Scientist: The target is a transcriptional regulator from Rhodopseudomonas.

Target sequence: MSRPGDDYLVKARAAWGNELPDWIEELAKEANRITARSLAKRLGYSNAVISFVLGRKYKGDMKRVEEIVRGALLGSTVICPIVGEIGRDQCLEHQKLGNTGASAIRAAIARECSSGRCQHSRLKPKE

Starting minibinder sequence: PSVEEIVDAFRTFFTRVYQANKRSGSLSAEDVAELRAILRLARDPEARARIRTILADIREDDSPISQLIYRIADEVLSAQ

This is the structural model for those sequences.
């Protein structure tokens, strides 16, 4: 039986609507479970910032918050077509890095992430 | 400015200042002046209540910058 009070998942669904990302949903569930204060401390943020993010009112670097949340809360792995099993946060970092020119492997990762074929990629196909 | 615009201005201020100053734990005179200006615009009871809700979250953060912002904001809102 849930008690009356804060329900960050309800708040997040209301604020984000049909655009609710999986990482926001997980953030909200964890905030309900351990409190927004505890979660903020664990993630290295102010609890005010966590509340802003959940309410779609955050005015800072949303992609950076996403990376941190995915690393801490979505620590499941993905199977990258190029490098094999990696953390989901590592997958997101690869997408962000692009082709640095550091190696043939880096170039292959960048091509796959931007290809539109990778189910883990959040990059939009170029129009 | 609308209630939402005033509350958003406070959120934007806090987000920027927290990120820029969480290591130093200090605020510039310009940032203090901006904080005071935003809060003085918050005359509507709804805006004040919403900012007080945000301040409750800020108060619970141990960081020096959050505590400093809380003390200044509490002072301004209490004087109004």
């Amino acid at each position: 039986m849930s008690r009356p009070g804060d329900d960050y998942l309800v708040k997040a669904r209301a604020a984000w609507g049909n655009e609710l990302p999986d990482w926001i949903e997980e953030l909200a569930k964890e905030a309900n479970r351990i409190t927004a204060r505890s979660l903020a401390k664990r993630l290295g943020y102010s609890n005010a910032v966590i509340s802003f993010v959940l309410g779609r009112k955050y005015k800072g670097d949303m992609k950076r918050v996403e990376e941190i949340v995915r690393g801490a809360l979505l620590g499941s792995t993905v199977i990258c077509p190029i490098v094999g099993e990696i953390g989901r946060d590592q997958c997101l970092e690869h997408q962000k890095l692009g082709n640095t020119g550091a190696s043939a492997i880096r170039a292959a990762i960048a091509r796959e992430c931007s290809s539109g074929r990778c189910q883990h990629s959040r990059l939009k196909p170029k129009e | 400015p609308s209630v939402e615009e005033i509350v958003d201005a406070f959120r934007t201020f806090f987000t920027r200042v927290y990120q820029a100053n969480k290591r130093s734990g200090s605020l510039s005179a310009e940032d203090v002046a901006e904080l005071r200006a935003i809060l003085r615009l918050a005359r509507d009871p709804e805006a004040r209540a919403r900012i007080r809700t945000i301040l409750a979250d800020i108060r619970e953060d141990d960081s020096p910058i959050s505590q400093l912002i809380y003390r200044i904001a509490d002072e301004v809102l209490s004087a109004q």

Colleague: The structures and the changes in binding all come from computational predictions, not from measurements.

Scientist: What does E60M do to the starting binder?

Colleague: It is expected to reduce affinity sharply. E60 sits in a binder loop and forms a salt bridge with the target's R37. Methionine is about as long but uncharged, and the variant has no reliable placement on the target. The charge pair may help anchor this loop, so E60 stays.

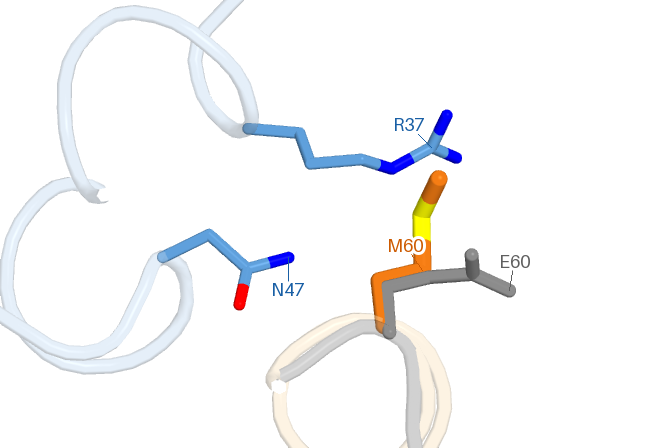
E60M laid onto the earlier design's pose near target R37 and N47, with the old side chain gray, the new one orange and target residues blue. Each close-up shows one of several predicted models, with close polar atoms joined by dashes; the text goes by what most predictions agree on, which may be fewer bonds.

Scientist: What about Y18W, in the binder's first helix?

Colleague: That mutation is expected to enhance affinity. The tyrosine rests against Y45 and S46 in a target loop. Tryptophan keeps those contacts and reaches G44 too, so its broader ring probably covers the loop more fully. This variant becomes the working design.

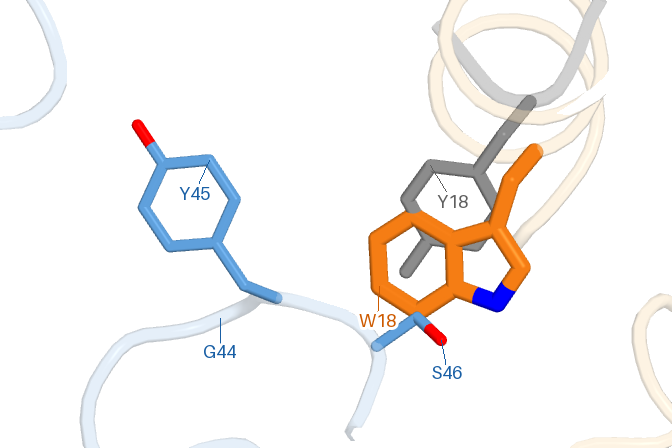
Y18W beside target G44, Y45 and S46.

Scientist: And R11G, earlier in the same helix?

Colleague: A large drop in affinity is expected. The binder's R11 lies against the target's F52 and K57, and arginine's long hydrocarbon stem suits such contacts. Glycine removes the side chain and tends to loosen helices, and no convincing complex emerges. The working design keeps R11.

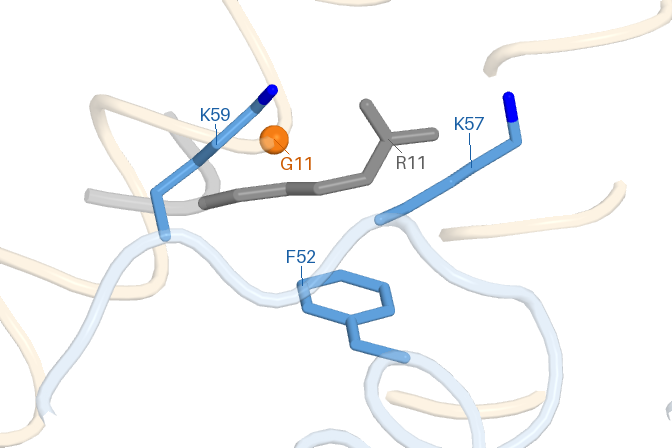
R11G with target F52, K57 and K59.

Scientist: How does R11Y compare with the working design?

Colleague: It is expected to reduce affinity greatly. An aromatic ring could in principle replace arginine against the target's F52 and K57, but the prediction cannot place this variant with any certainty. Bulk alone seems insufficient, and the mutation is dropped.

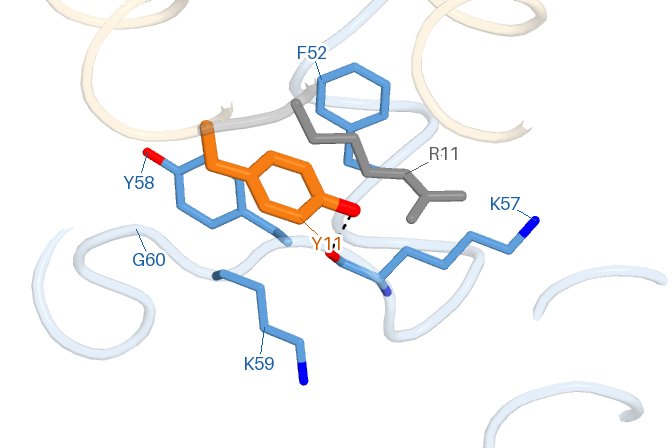
R11Y near target F52, K57, Y58 and K59.

Scientist: Does the larger ring of R11W change the picture?

Colleague: Here too, affinity is expected to fall steeply. Tryptophan is broad and rigid where arginine is slender and flexible, so it may fit poorly beside the target's F52 and K57. Without a trustworthy bound structure, that remains an inference. R11 stays.

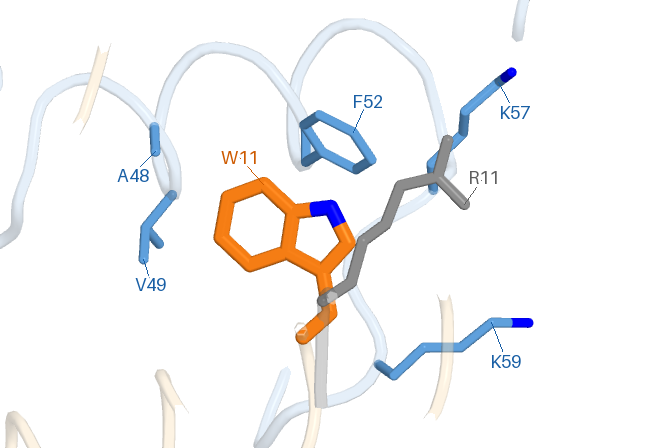
R11W among target A48, V49, F52, K57 and K59.

Scientist: What happens with R11P?

Colleague: Proline is expected to reduce affinity severely, and the binding arrangement becomes uncertain. It lacks arginine's reach toward the target's F52 and K57, and it cannot donate the backbone hydrogen bond that a helix needs. Either could contribute. The working design still carries only Y18W.

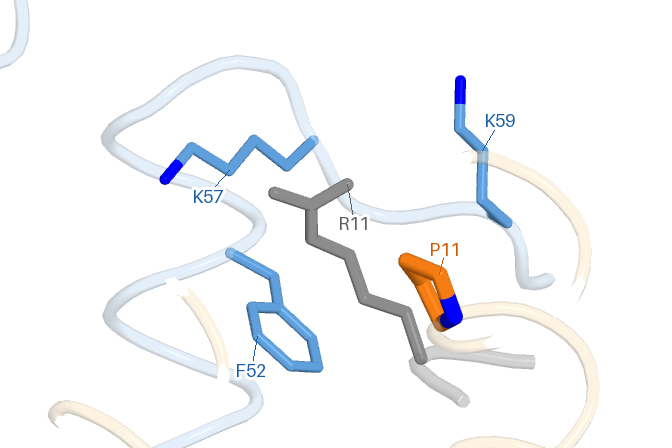
R11P with target F52, K57 and K59.

Scientist: One turn along that helix, what does F14Y do?

Colleague: It is expected to enhance affinity. The phenylalanine touches the target's S46 and A48. Tyrosine preserves both contacts, meets F52 and uses its hydroxyl to hydrogen bond with S46, while the binder's D61 gives up its own bond to that serine. A ring with a polar tip seems well suited to this partly polar patch. F14Y joins the working design.

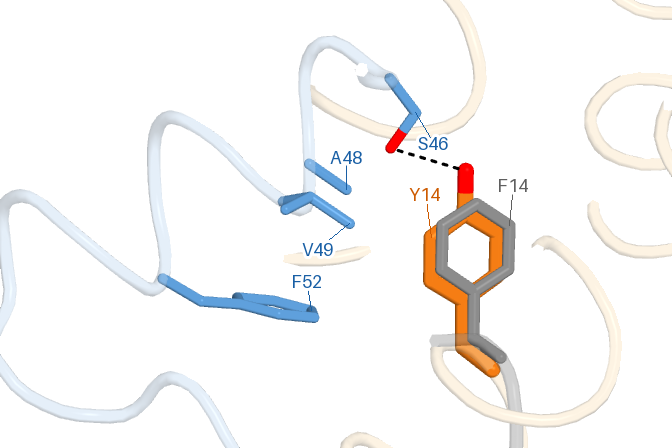
F14Y beside target S46, A48, V49 and F52.

Scientist: Back in the binder's loop, how does D62K fare?

Colleague: The expected result is reduced affinity. D62 forms salt bridges with the target's R37 and K41. Lysine loses them and puts a positive charge near R37, probably trading attraction for repulsion. The aspartate is retained.

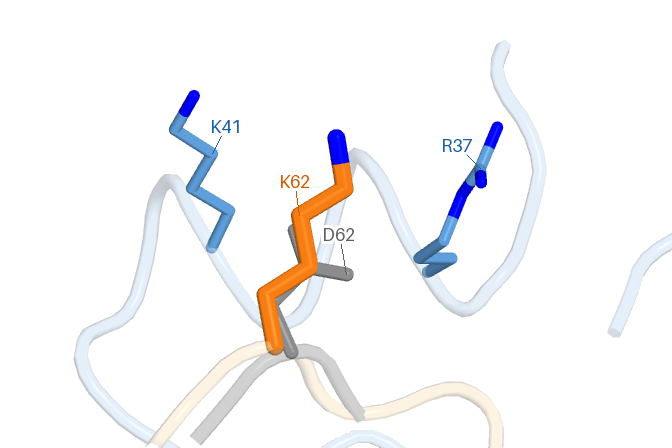
D62K near target R37 and K41.

Scientist: And D57E, in the binder's third helix?

Colleague: Expected affinity is about unchanged. Aspartate touches the target's A48 and hydrogen bonds with S51. The longer glutamate does both and adds a backbone hydrogen bond with N47. Elsewhere, the binder's Y14 reaches target V49, and its W18 and K22 engage G44, while its E60 slips away from N47. These shifts bring no clear benefit, so D57 stays.

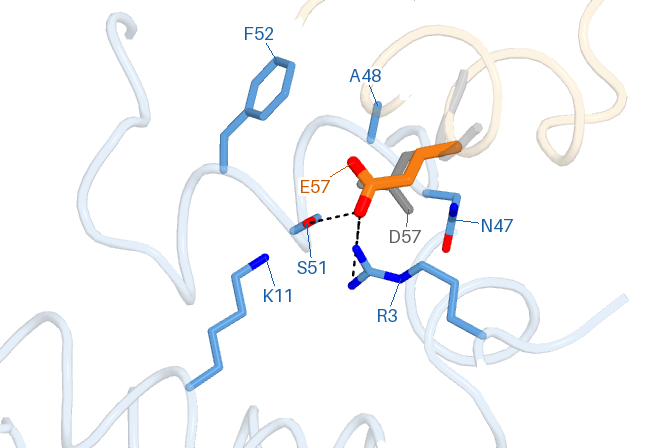
D57E with target N47, A48, S51 and F52.

Scientist: What about D61H, in the binder's loop?

Colleague: That is expected to reduce affinity heavily. D61 lies against the target's S46, whereas the histidine variant has no dependable docked position. A small acid may suit this spot near the target's R37 better than a larger, mostly neutral ring, though the effects of size and charge can't be separated. We keep D61.

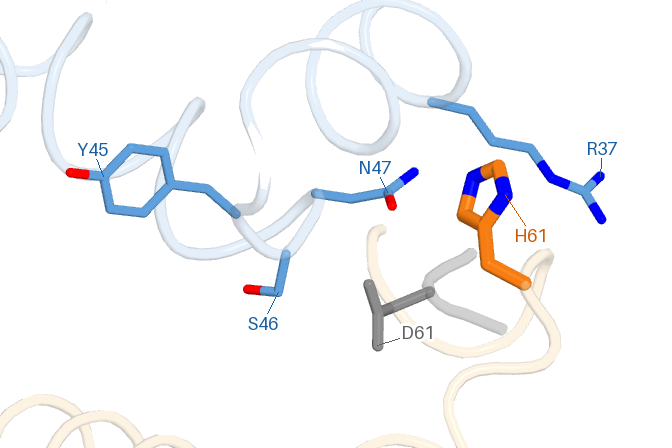
D61H laid onto the earlier design's pose near target R37, Y45, S46 and N47.

Scientist: Suppose R11Y is made again, now with Y14 in place?

Colleague: A large loss of affinity is again expected. Arginine still lies along the target's F52 and K57, despite sharing the lysine's positive charge. Tyrosine would remove that repulsion, yet its complex remains unresolved. The neighboring Y14 doesn't rescue it, and R11 stays.

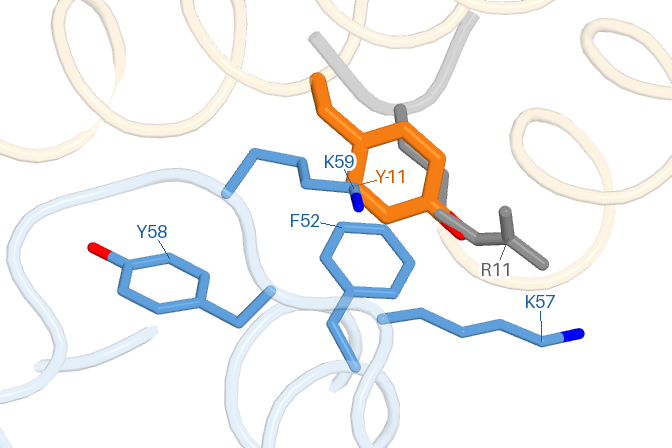
R11Y in the Y14 background, near target F52, K57, Y58 and K59.

Scientist: What does Q19E do, farther along the first helix?

Colleague: Affinity is expected to increase. Glutamine only grazes the target's Y58 in the working design, and glutamate has no consistent partner, so direct contacts don't explain the gain. Extra negative charge might suit a surface bearing the target's K57 and K59, but that is conjecture. Q19E is carried forward with Y18W and F14Y.

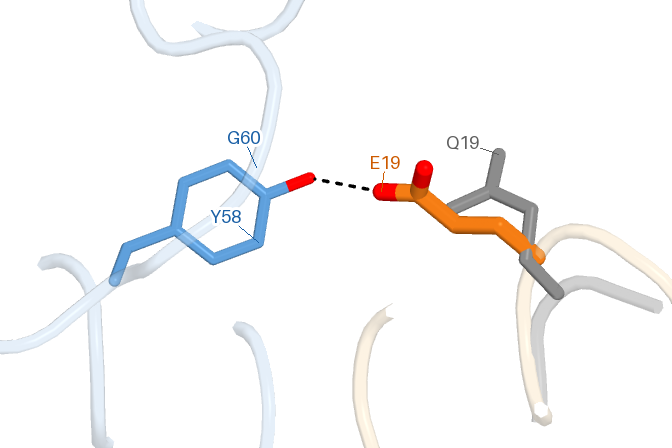
Q19E near target Y58 and G60.

Scientist: How about a negative charge at binder position 11, with R11E?

Colleague: It is expected to reduce affinity drastically. Like arginine, glutamate touches the target's F52 and K57, and it even forms a salt bridge with K57. However, the binder's E4 loses its own bridge to that lysine, and the binder's R50 now has its positive charge close to it. An attractive local pair may come at the cost of the surrounding arrangement. R11 remains.

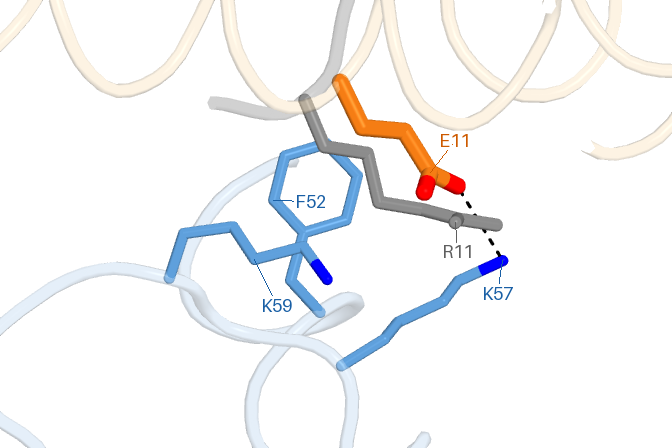
R11E with target F52, K57 and K59.

Scientist: And S63I, in the binder's loop?

Colleague: Little change in affinity is expected. Serine has no lasting contact with the target, while isoleucine reaches S46. The binder's D57 and D61 gain hydrogen bonds involving the backbone at target N47, but its D62 loses the salt bridge to R37. The gains and the loss may cancel, and the working design keeps S63.

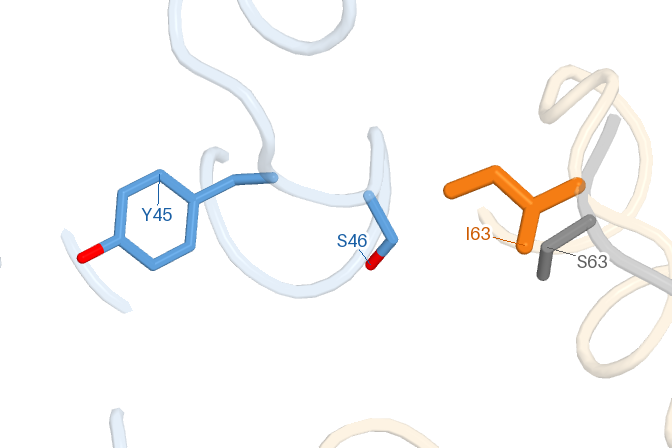
S63I beside target Y45 and S46.

Scientist: What comes of D8F, in the first helix?

Colleague: A steep reduction in affinity is expected. D8 both rests against the target's K59 and forms a salt bridge with it. Phenylalanine keeps the contact but cannot pair with the charge, and the bridge from binder E4 to target K57 disappears too. This lysine-rich loop appears to need acidic partners, so D8 stays.

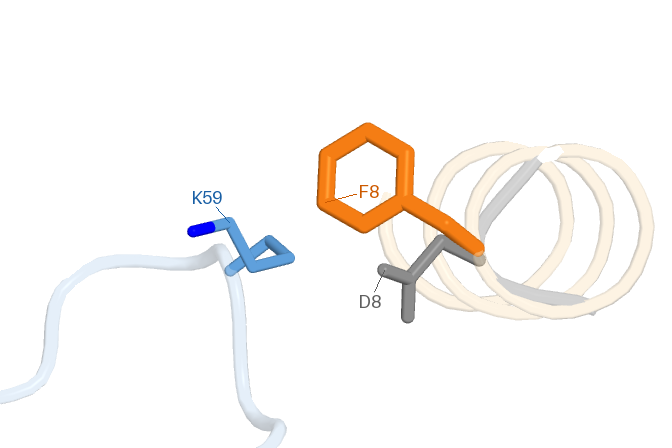
D8F near target K59, with the old binder laid onto the new pose.

Scientist: What if binder position 19 is shortened with E19D?

Colleague: That is expected to leave affinity much the same. Neither acid holds a stable contact with the target. The result fits the idea that charge matters more than reach here, without proving it. The working design keeps E19.

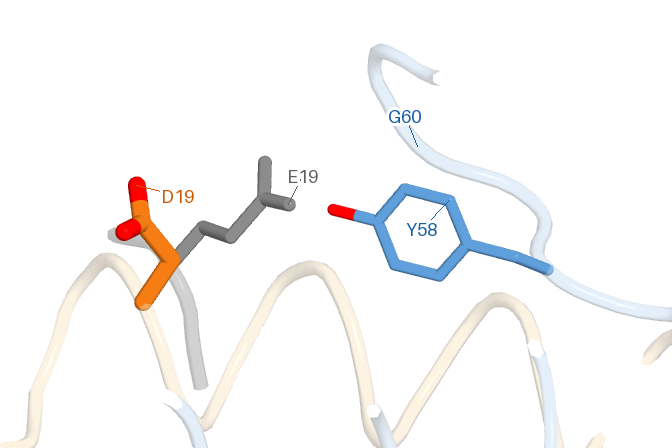
E19D near target Y58 and G60.

Scientist: How does a neutral, polar side chain do, with R11N?

Colleague: It is expected to reduce affinity substantially. Arginine lies along the target's F52 and K57, whereas asparagine touches F52 and K59 and hydrogen bonds to the backbone of K57. As with R11E, the binder's R50 ends up near K57. The contacts alone don't account for so large a loss, but all the substitutions here suggest that arginine's combination of length, flexibility and charge is hard to replace. It stays.

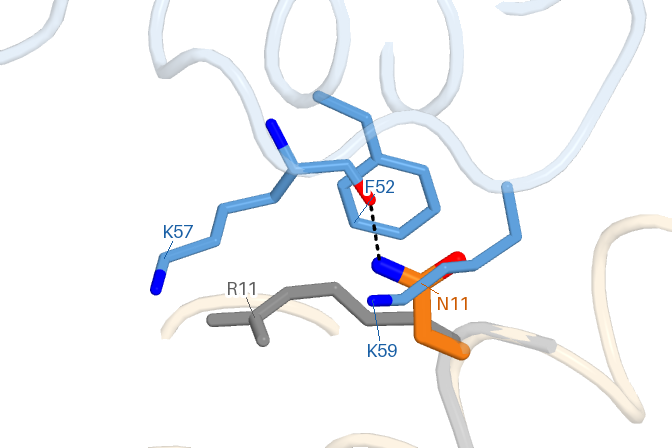
R11N with target F52, K57 and K59.

Scientist: And asparagine at binder position 14, Y14N?

Colleague: Expected affinity falls a long way. Y14 hydrogen bonds with the target's S46 and sets its ring against A48 and F52. Asparagine can form hydrogen bonds but lacks that reach and surface, and the variant finds no well-defined binding mode. Since phenylalanine also supports a complex, the ring is probably the foundation and the hydroxyl a refinement. Y14 is kept.

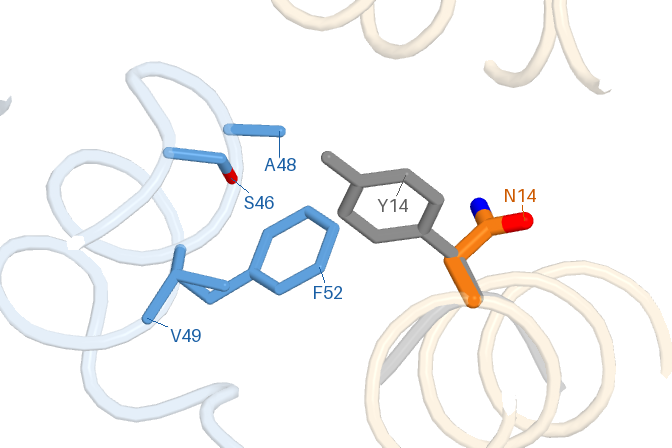
Y14N laid onto the earlier design's pose near target S46, A48, V49 and F52.

Scientist: What does S66D do, in the binder's fourth helix?

Colleague: It is expected to enhance affinity. Serine has no regular target contact, and aspartate only brushes S46. Around it, the binder's R11 reaches target K59, and its D57 and D61 gain hydrogen bonds involving the backbone at N47. Meanwhile, binder Y14 eases off S46 while keeping its hydrogen bond, E60 leaves N47, and D62 loses its bridge to K41. The benefit may come from this resettling or from added negative charge, but the contacts give no clear answer. S66D enters the working design.

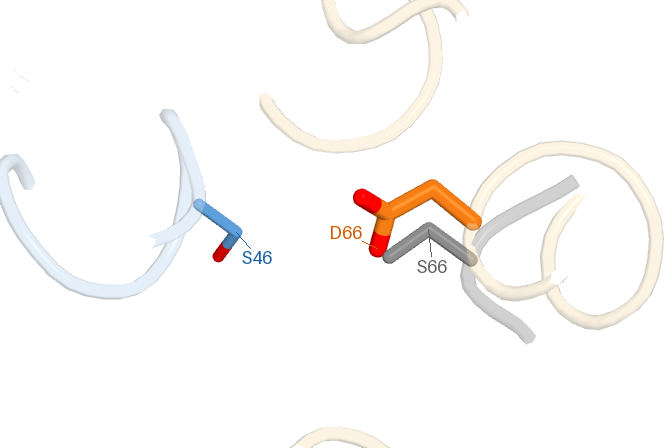
S66D near target S46.

Scientist: Which design comes out best overall?

Colleague: The one carrying F14Y/Y18W/Q19E/S66D. Together these mutations are expected to enhance affinity greatly over the starting binder, and the interface is predicted with confidence.

Final sequence: PSVEEIVDAFRTFYTRVWEANKRSGSLSAEDVAELRAILRLARDPEARARIRTILADIREDDSPIDQLIYRIADEVLSAQ

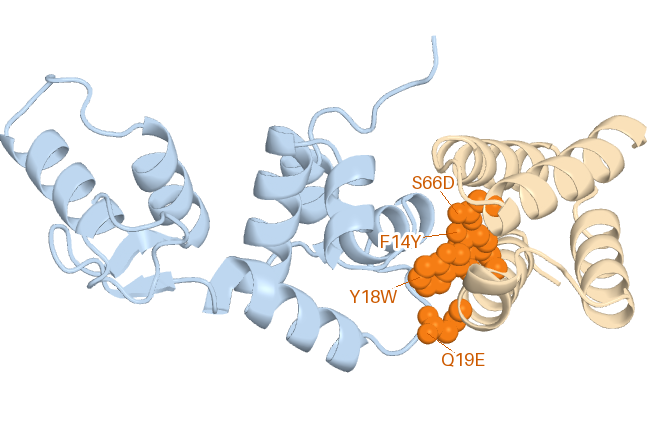
The whole final complex, with the target pale blue, the binder pale orange and the side chains that differ from the start as orange spheres.

Scientist: So what does this target want from a binder?

Colleague: The predictions favor aromatic side chains on the first helix, flanked by acids. Tyrosine at binder position 14 covers the target's A48 and F52 and hydrogen bonds with S46, while tryptophan at 18 covers Y45, S46 and V49. Position 11 favors arginine, lying along the target's F52, K57 and K59. The binder's T15 and I54 add contacts with Y58 and F52, respectively, though neither is varied here.

On one flank, the binder's E4 and D8 pair with the target's K57 and K59. On the other, its D57, E60, D61 and D62 engage the region of R37, N47 and S51, and glutamate serves about equally well at 57. Acids are also favored at binder positions 19 and 66, despite little or no direct contact.

The predictions argue against replacing R11, swapping the ring at 14 for a short polar group, or giving up the acids at 8, 60, 61 and 62. They also caution against judging a mutation by its new contact alone, since a fresh salt bridge or hydrogen bond can accompany much weaker predicted binding.